Substitutions in a minibinder against a phage protein

The target was a phage protein from bacteria, possibly a single domain of it.

Target sequence: MAVNQKAVKVLNKILDAGFTDEKAIAAMTMDDILAMQGITVADISLINDLQKSIKANKVISFLGGDANE

Starting binder sequence: SEEEEKEKRKREIKGLLKEQIRQYPGFWKKVRKRILGASSPEQHARAVEIIKELAKKDGVGEIVDMVQRVLLKAFKLSPEDFGRLATEALRAQ

Modelled complex:
């Protein structure tokens, strides 16, 4: 399974915006997300999925698909 | 427990690195030549800088560097642990 390049790229945008901790990322509000430079609708969907993955402790699977399948 | 979660995370990261090696074998052959003998914490930590250097010269290396940055900054993986897991993943190939 290939690395999820879109997920990795949006995470780099999140890091550039100053959210550099899993808890900080999981706590981002829609206001935080919409304030990010260069944010697209597709990015918002990915960020919501990322936040769910962090809460489920499956963030590494999110980055590379389900590498343990 | 907290230790079990950390070890599970490291196993998952090694799996991610194995997938990257499979997906970008040419880039990872270059990395292998530079890090496959690493055994000390200092040598493992140097893997981060080696990948950054190689990524500047290789377009597919950009995505590898992005993954590395996420692991180090967002998920607080130490450079030593990153290099060790990358070395282990390369040896498993």
């Amino acid at each position: 399974m290939a690395v999820n390049q879109k997920a990795v790229k949006v995470l780099n945008k999140i890091l550039d915006a100053g959210f550099t901790d899993e808890k900080a990322i999981a706590a981002m509000t829609m206001d935080d997300i919409l304030a990010m430079q260069g944010i697209t609708v597709a990015d918002i969907s990915l960020i919501n999925d990322l936040q769910k993955s962090i809460k489920a402790n499956k963030v590494i699977s999110f980055l590379g698909g389900d590498a343990n399948e | 427990s907290e230790e079990e979660e950390k070890e599970k995370r490291k196993r998952e990261i090694k799996g991610l690195l194995k997938e990257q090696i499979r997906q970008y074998p040419g880039f990872w052959k270059k990395v292998r030549k530079r890090i496959l003998g690493a055994s000390s914490p200092e040598q493992h930590a140097r893997a981060v800088e080696i990948i950054k250097e190689l990524a500047k010269k290789d377009g597919v290396g950009e995505i590898v560097d992005m993954v590395q940055r996420v692991l180090l900054k967002a998920f607080k993986l130490s450079p030593e642990d990153f290099g060790r897991l990358a070395t282990e993943a390369l040896r498993a190939q």

All structures and outcomes here were computed rather than measured, so every effect on binding is a prediction.

1. The substitution M66N, in helix 4 of the binder, was predicted to weaken binding relative to the starting design. Methionine had lain against target K9 and N12, with a backbone hydrogen bond to N12. Asparagine also bonded to N12, but touched target V8 in place of K9. Elsewhere, binder Q23 and A74 gained contacts, while binder R9 and I13 lost their packing against target I60, and R9 its bond to target N57. The smaller nonpolar surface and these distant losses may both have contributed. M66 was kept.

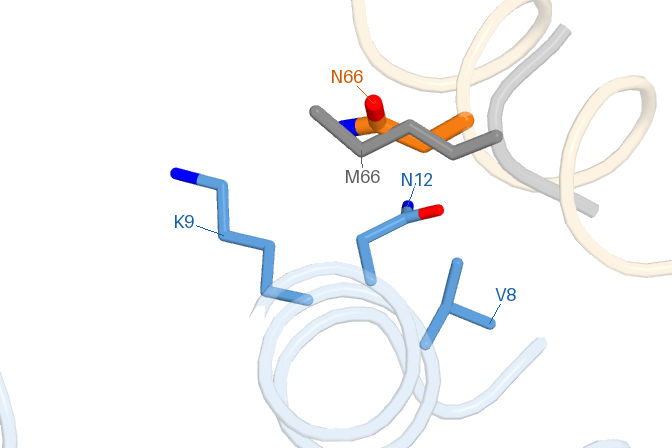
M66N beside target V8, K9 and N12, with the old side chain gray, the new one orange and target residues blue. The close-ups each come from a single predicted structure, whose polar contacts are dashed; the discussion ignores those that don't recur across predictions.

2. With V70M, also in helix 4, predicted binding was far weaker. Valine had rested against target L11, whereas the mutant could not be placed reliably on the target. Since both side chains are nonpolar, the likely difficulty was the longer, unbranched shape of methionine. The starting design stood.

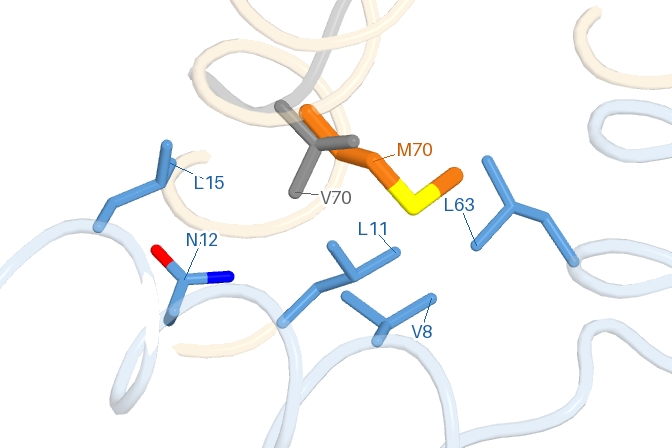
V70M overlaid on the earlier design's pose, with target V8, L11, N12, L15 and L63.

3. I13K, in helix 1, was predicted to be very harmful. Isoleucine had made a hydrophobic contact with target I60, and no dependable complex emerged with lysine. A charge was probably costly beside this nonpolar surface, and I13 was retained.

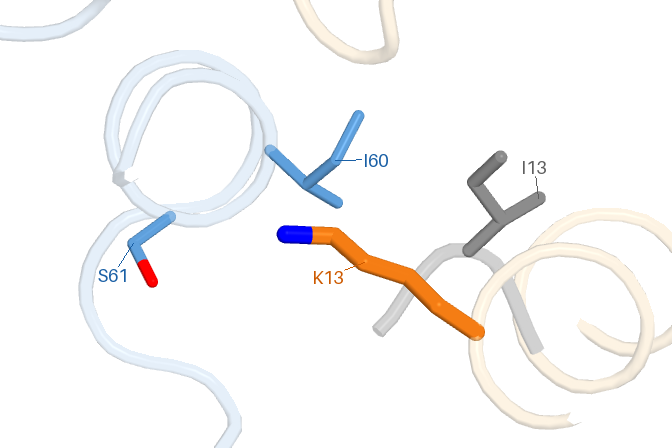
I13K superimposed on the earlier design's pose, near target I60 and S61.

4. The modelled interface improved with Y24F, in a binder loop. Tyrosine had formed a hydrogen bond to target Q5, while phenylalanine, lacking the hydroxyl, only grazed that residue. The contacts alone did not explain the gain, although a hydroxyl can cost more to remove from water than its hydrogen bond repays. This mutant became the best design so far.

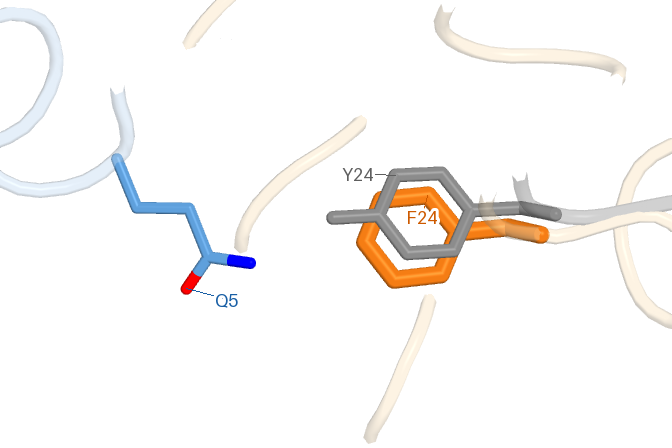
Y24F next to target Q5.

5. At the same loop position, F24D was predicted to weaken binding greatly. Phenylalanine had made only marginal contact with target Q5, yet the aspartate mutant had no well-defined binding arrangement. So small a contact could hardly account for this; the aromatic ring may have supported the binder's own structure, or the charge may have been poorly tolerated. F24 stayed.

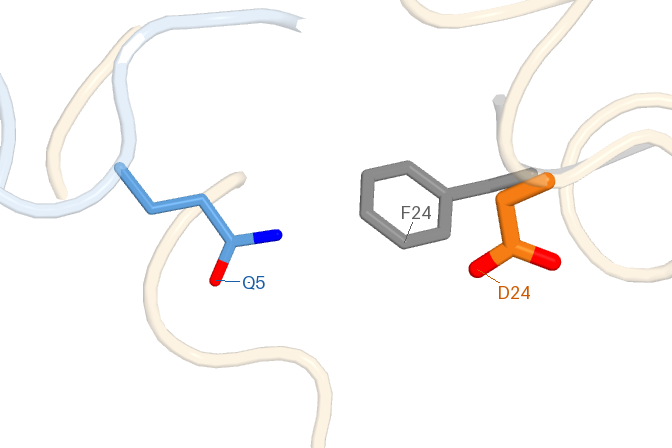
F24D laid onto the earlier design's pose, with target Q5.

6. L16Y, in helix 1, made predicted binding much weaker. Leucine had sat among target V3, I60, L63 and G64, and with tyrosine the binder's placement became uncertain. This largely nonpolar site presumably had too little room for a rigid ring tipped with a hydroxyl. The substitution was dropped.

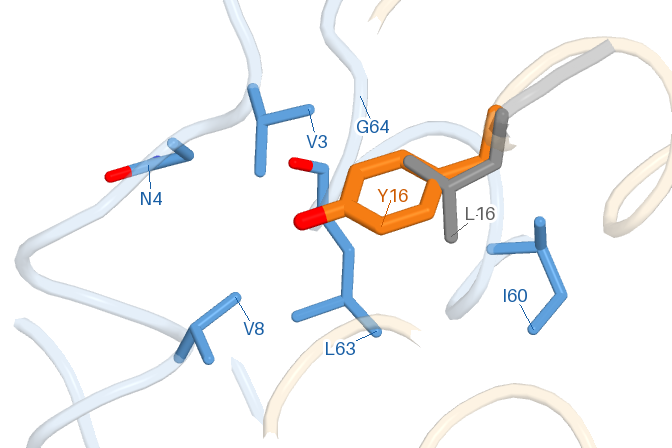
L16Y on the earlier design's pose, among target V3, N4, V8, I60, L63 and G64.

7. With the charge reversal E19K, in helix 1, the modelled interface deteriorated sharply. Glutamate had lain along target M1, A2 and V3 and formed hydrogen bonds to the backbone of the first two. The mutant gave no trustworthy complex. A long, positively charged side chain may have been ill suited to the target's amino terminus, which can itself carry a positive charge. The best design so far was unchanged.

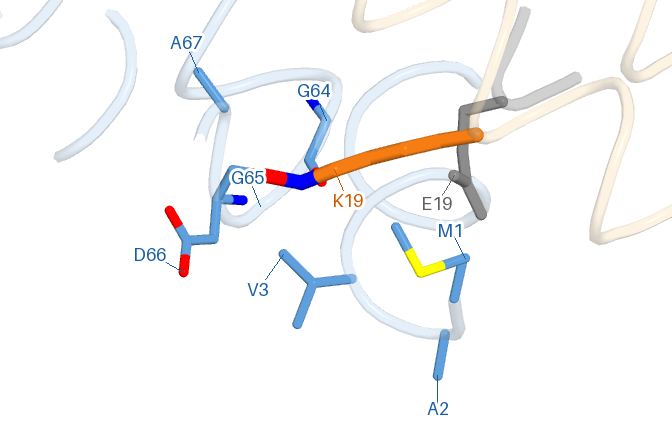
E19K with target M1, A2, V3 and the stretch from G64 to A67.

8. I13K was tried again, now in the design carrying F24, and predicted binding was far weaker. The helix 1 isoleucine had still touched target I60, and once more the lysine mutant could not be positioned with confidence. The change at binder position 24 had evidently made a charge here no easier to accommodate, and I13 remained.

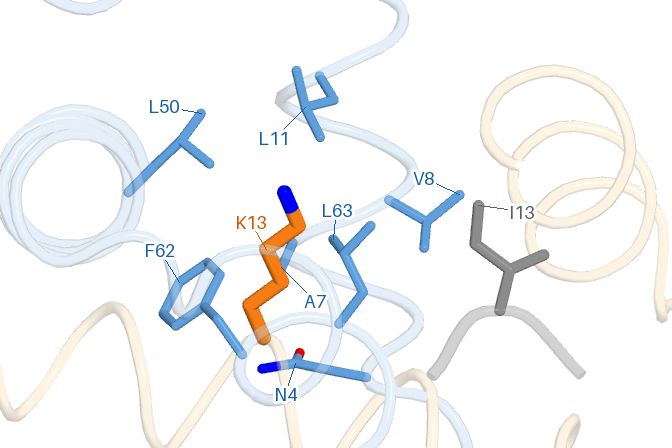
I13K overlaid on the earlier design's pose, with target N4, A7, V8, L11, L50, F62 and L63.

9. E5N, near the beginning of helix 1, was predicted to be severely harmful. Glutamate had formed a hydrogen bond to target N57; the mutant's contacts could not be assigned reliably. Asparagine is shorter and uncharged and favors helices less, so a loss of reach or of helix stability was plausible, though the contact alone did not explain so large an effect. E5 was kept.

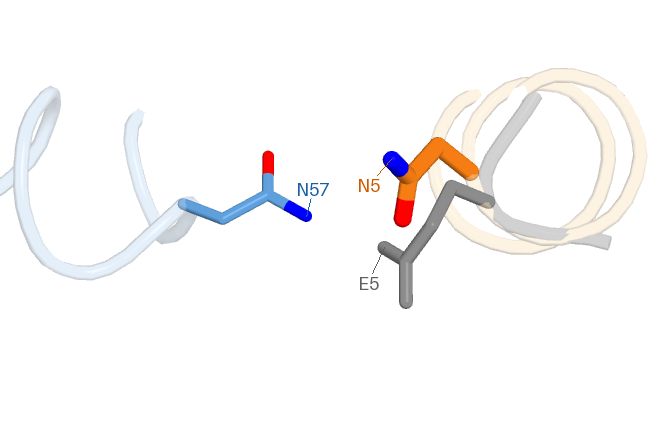
E5N and target N57.

10. F75M, in helix 4, left predicted binding about the same. Phenylalanine had covered target E22, V59, I60 and L63, of which methionine kept V59 and I60. Binder K76 gained a contact with target D21, and binder E19 lost its hold on target A2. A flexible nonpolar chain apparently did enough of the ring's work, but it offered no advantage and was not carried forward.

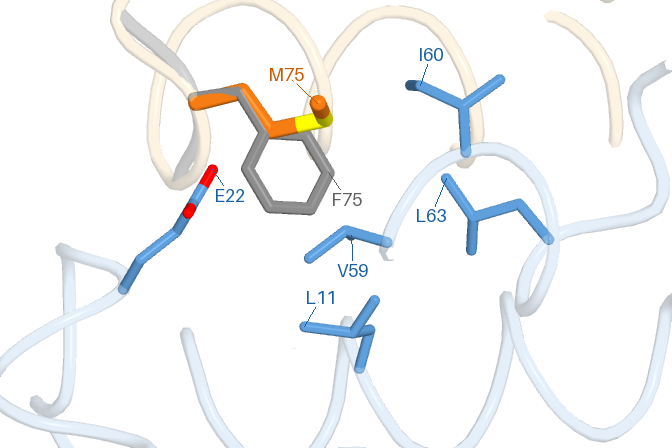
F75M among target L11, E22, V59, I60 and L63.

11. F75Q, at the same position, was predicted to weaken binding drastically. The ring's contacts with target E22, V59, I60 and L63 gave way to a model with no settled binding mode. Glutamine is close to methionine in size, which suggested a problem of polarity: a neutral amide may have surrendered hydrophobic contact without gaining anything in return. F75 stayed.

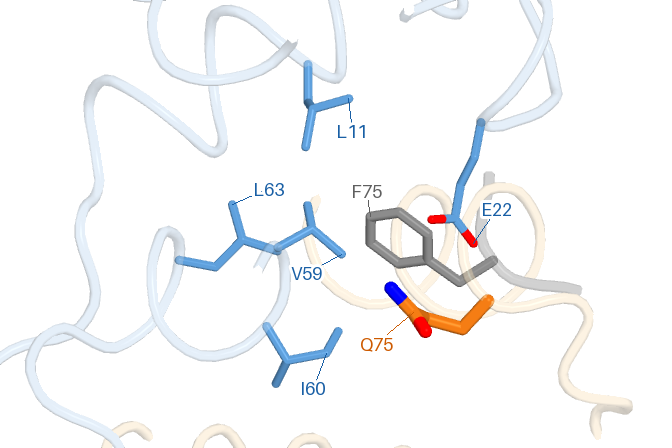
F75Q superimposed on the earlier design's pose, with target L11, E22, V59, I60 and L63.

12. Predicted binding was stronger with A74L, in helix 4. Alanine had scarcely reached target L15, T20, D21, E22 and I25, whereas leucine packed against target L11, D21, E22 and I25. Binder Q23 also gained contact with target V3, while binder I13, R69 and F75 lost packing against target I60, L15 and E22, respectively. Filling an underused, partly hydrophobic space seemed to outweigh those losses. L74 joined F24 in the best design so far.

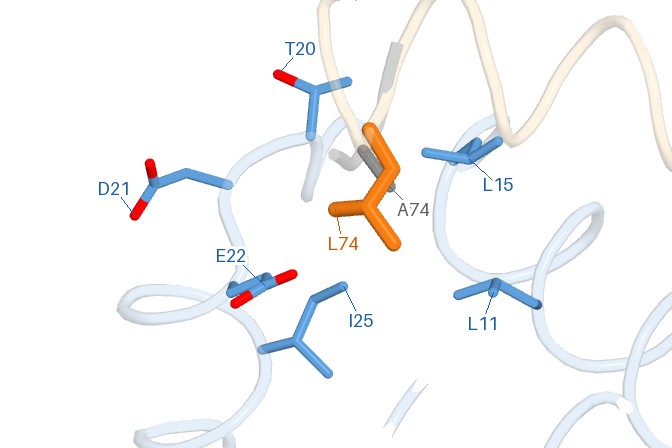
A74L with target L11, L15, T20, D21, E22 and I25.

13. V70I, in helix 4, was predicted to strengthen binding. Valine had engaged only target L11, and isoleucine added target V8 and L63. Binder M66 also came against target V8, though binder K73 drew away from target L15. Unlike methionine, isoleucine keeps the branch that valine has next to the backbone, so it probably extended the hydrophobic contact while preserving a compact shape. The substitution was carried forward.

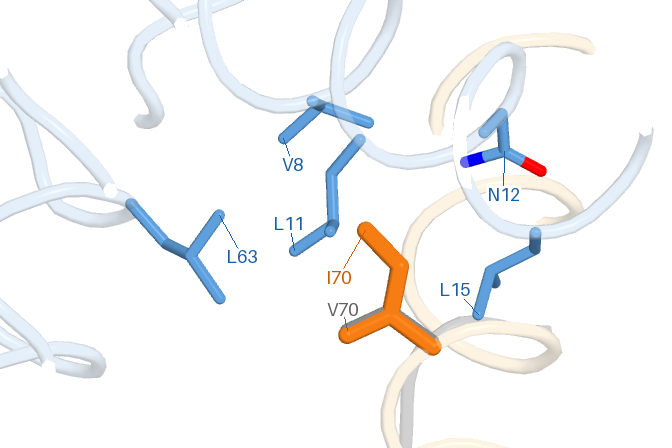
V70I facing target V8, L11, N12, L15 and L63.

14. With I70K, the modelled interface deteriorated severely. Isoleucine had occupied the patch formed by target V8, L11 and L63, and the lysine mutant yielded no credible complex. Those residues offer nothing to compensate a buried charge, and lysine also shares the unbranched length of methionine; either feature could have been responsible. I70 was retained.

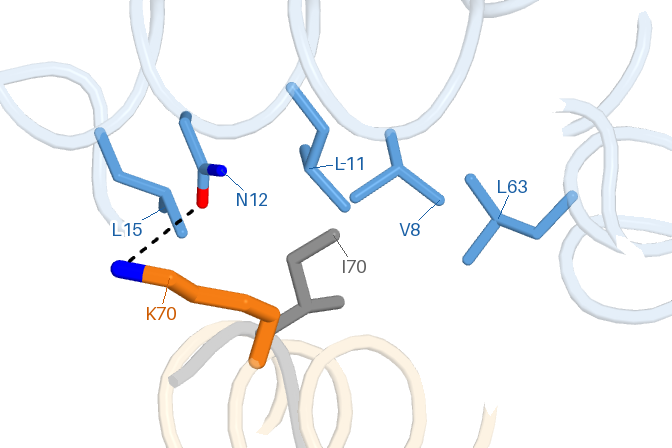
I70K facing target V8, L11, N12, L15 and L63.

15. M66L, in helix 4, was predicted to be harmless but brought no gain. Methionine had by now spanned target V8, K9 and N12. Leucine kept only the packing and backbone hydrogen bond with N12, and binder F75 lost contact with target L63. Set beside the asparagine mutant, this suggested that a nonpolar, helix-favoring residue mattered more here than the exact contacts. M66 remained.

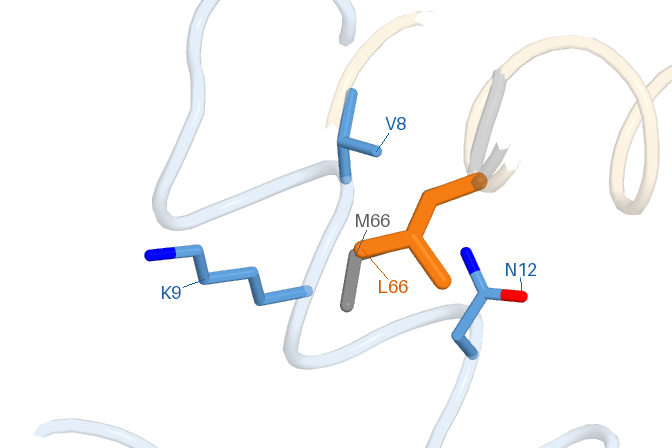
M66L beside target V8, K9 and N12.

16. E19V, in helix 1, was predicted to be helpful. In the best design so far, glutamate touched only target M1 and no longer made its earlier backbone hydrogen bonds. Valine lay against target M1, A2 and V3, and binder L16 regained contact with target I60. A compact hydrophobic group appeared to match these nonpolar terminal residues better than either charged side chain had. V19 was adopted.

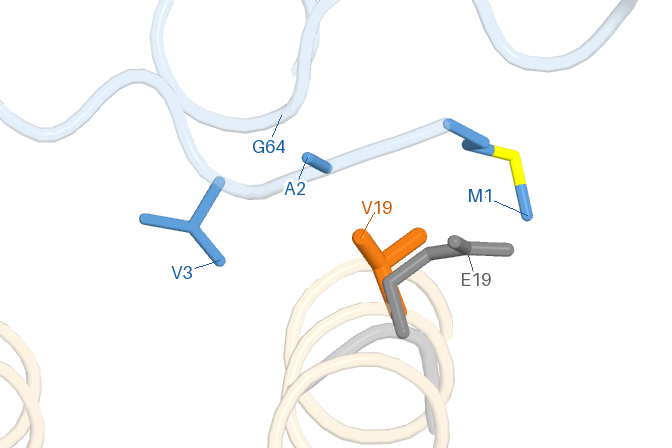
E19V alongside target M1, A2, V3 and G64.

17. Predicted binding was weaker with L16A, in helix 1. Leucine had pressed against target I60 and L63, but alanine merely brushed target I60 and G65, and binder I63 lost its contact with target V8. Alanine probably left empty a space that tyrosine had overfilled. L16 was kept.

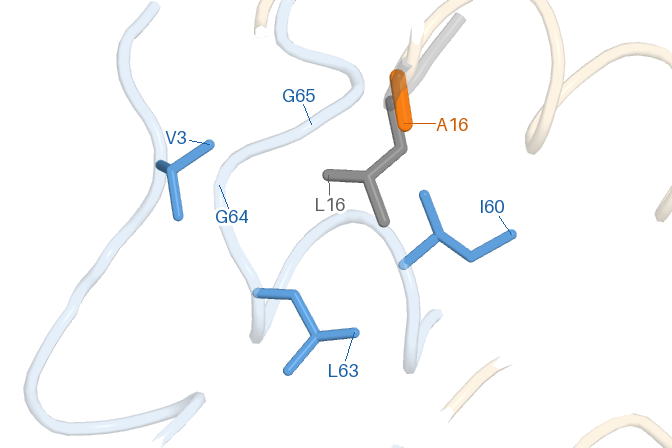
L16A among target V3, I60, L63, G64 and G65.

18. K73R, in helix 4, made no appreciable difference to predicted binding. Lysine had only skimmed target L15 and T20. Arginine lay against L15, formed a hydrogen bond to its backbone and made a salt bridge with target D16. These additions may have been offset by the cost of shedding water and immobilizing a long side chain. The best design so far kept K73.

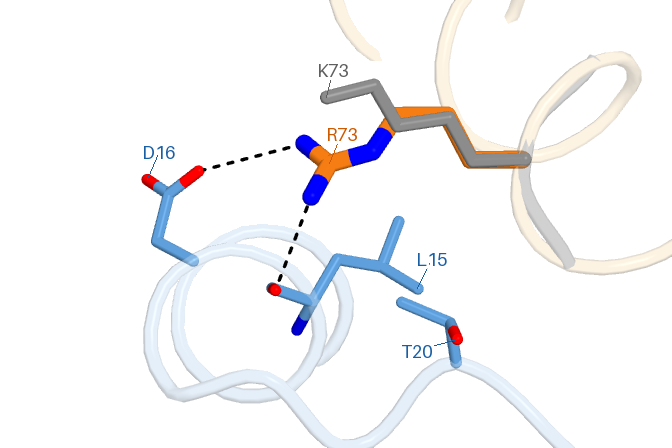
K73R near target L15, D16 and T20.

19. With F75R, in helix 4, predicted binding was essentially unchanged. Phenylalanine had contacted target E22, V59 and I60; arginine stayed against V59 and formed a salt bridge with E22. Binder R9 lost its own bridge to E22 and its contact with I60. Binder I63 exchanged target V8 for K9, and binder K73 regained target L15. The new ion pair, unavailable to glutamine, may have made a polar residue tolerable, but it replaced an existing one. F75 was retained.

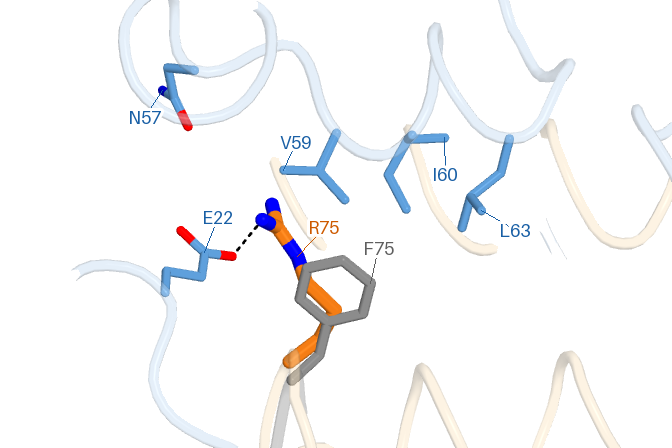
F75R with target E22, N57, V59, I60 and L63.

The best design overall carried E19V, Y24F, V70I and A74L, and its predicted binding was far stronger than that of the starting design.

Final binder sequence: SEEEEKEKRKREIKGLLKVQIRQFPGFWKKVRKRILGASSPEQHARAVEIIKELAKKDGVGEIVDMVQRILLKLFKLSPEDFGRLATEALRAQ

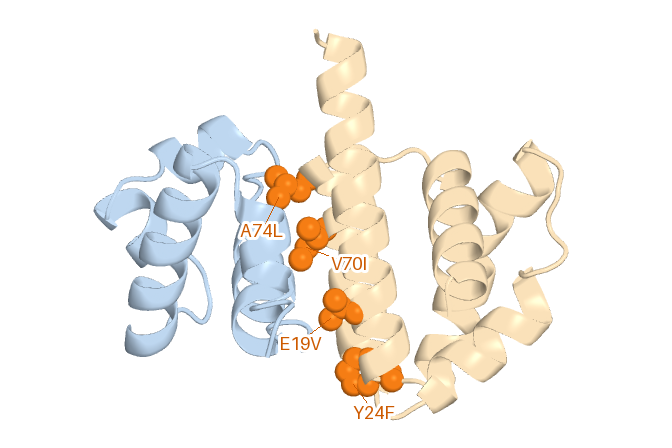
The whole final complex, with the target pale blue, the binder pale orange and side chains that differ from the start as orange spheres.

Against this target, the predictions favored closely fitted nonpolar side chains on binder helices 1 and 4. On helix 4, they favored isoleucine at position 70 against target V8, L11 and L63, and leucine at 74 reaching target L11 and I25. Binder position 66, beside target N12, accepted methionine or leucine. Position 75, near target V59 and I60, accepted phenylalanine, methionine or an arginine paired with target E22. On helix 1, the preferred residues were leucine at 16, against target I60 and L63, and valine at 19, against the target's first three residues. Phenylalanine did best at binder loop position 24 despite little direct contact.

Polar contacts bordered this core in the final model: binder R9 with target E22 and N57, binder R69 with target N12 and D16, and binder Q23 and K76 with the backbone of target V3 and T20, respectively. These binder residues were never varied, so their individual worth was untested, and further polar contacts from position 73 brought no predicted benefit.

In the binder, the predictions disfavored lysine at 13, 19 or 70, aspartate at 24, asparagine at 5 or 66, and glutamine at 75. They also disfavored apparent mismatches of size or shape, namely tyrosine or alanine at 16 and methionine at 70. Compact, branched hydrophobic side chains that filled the available space were the most consistent source of stronger predicted binding.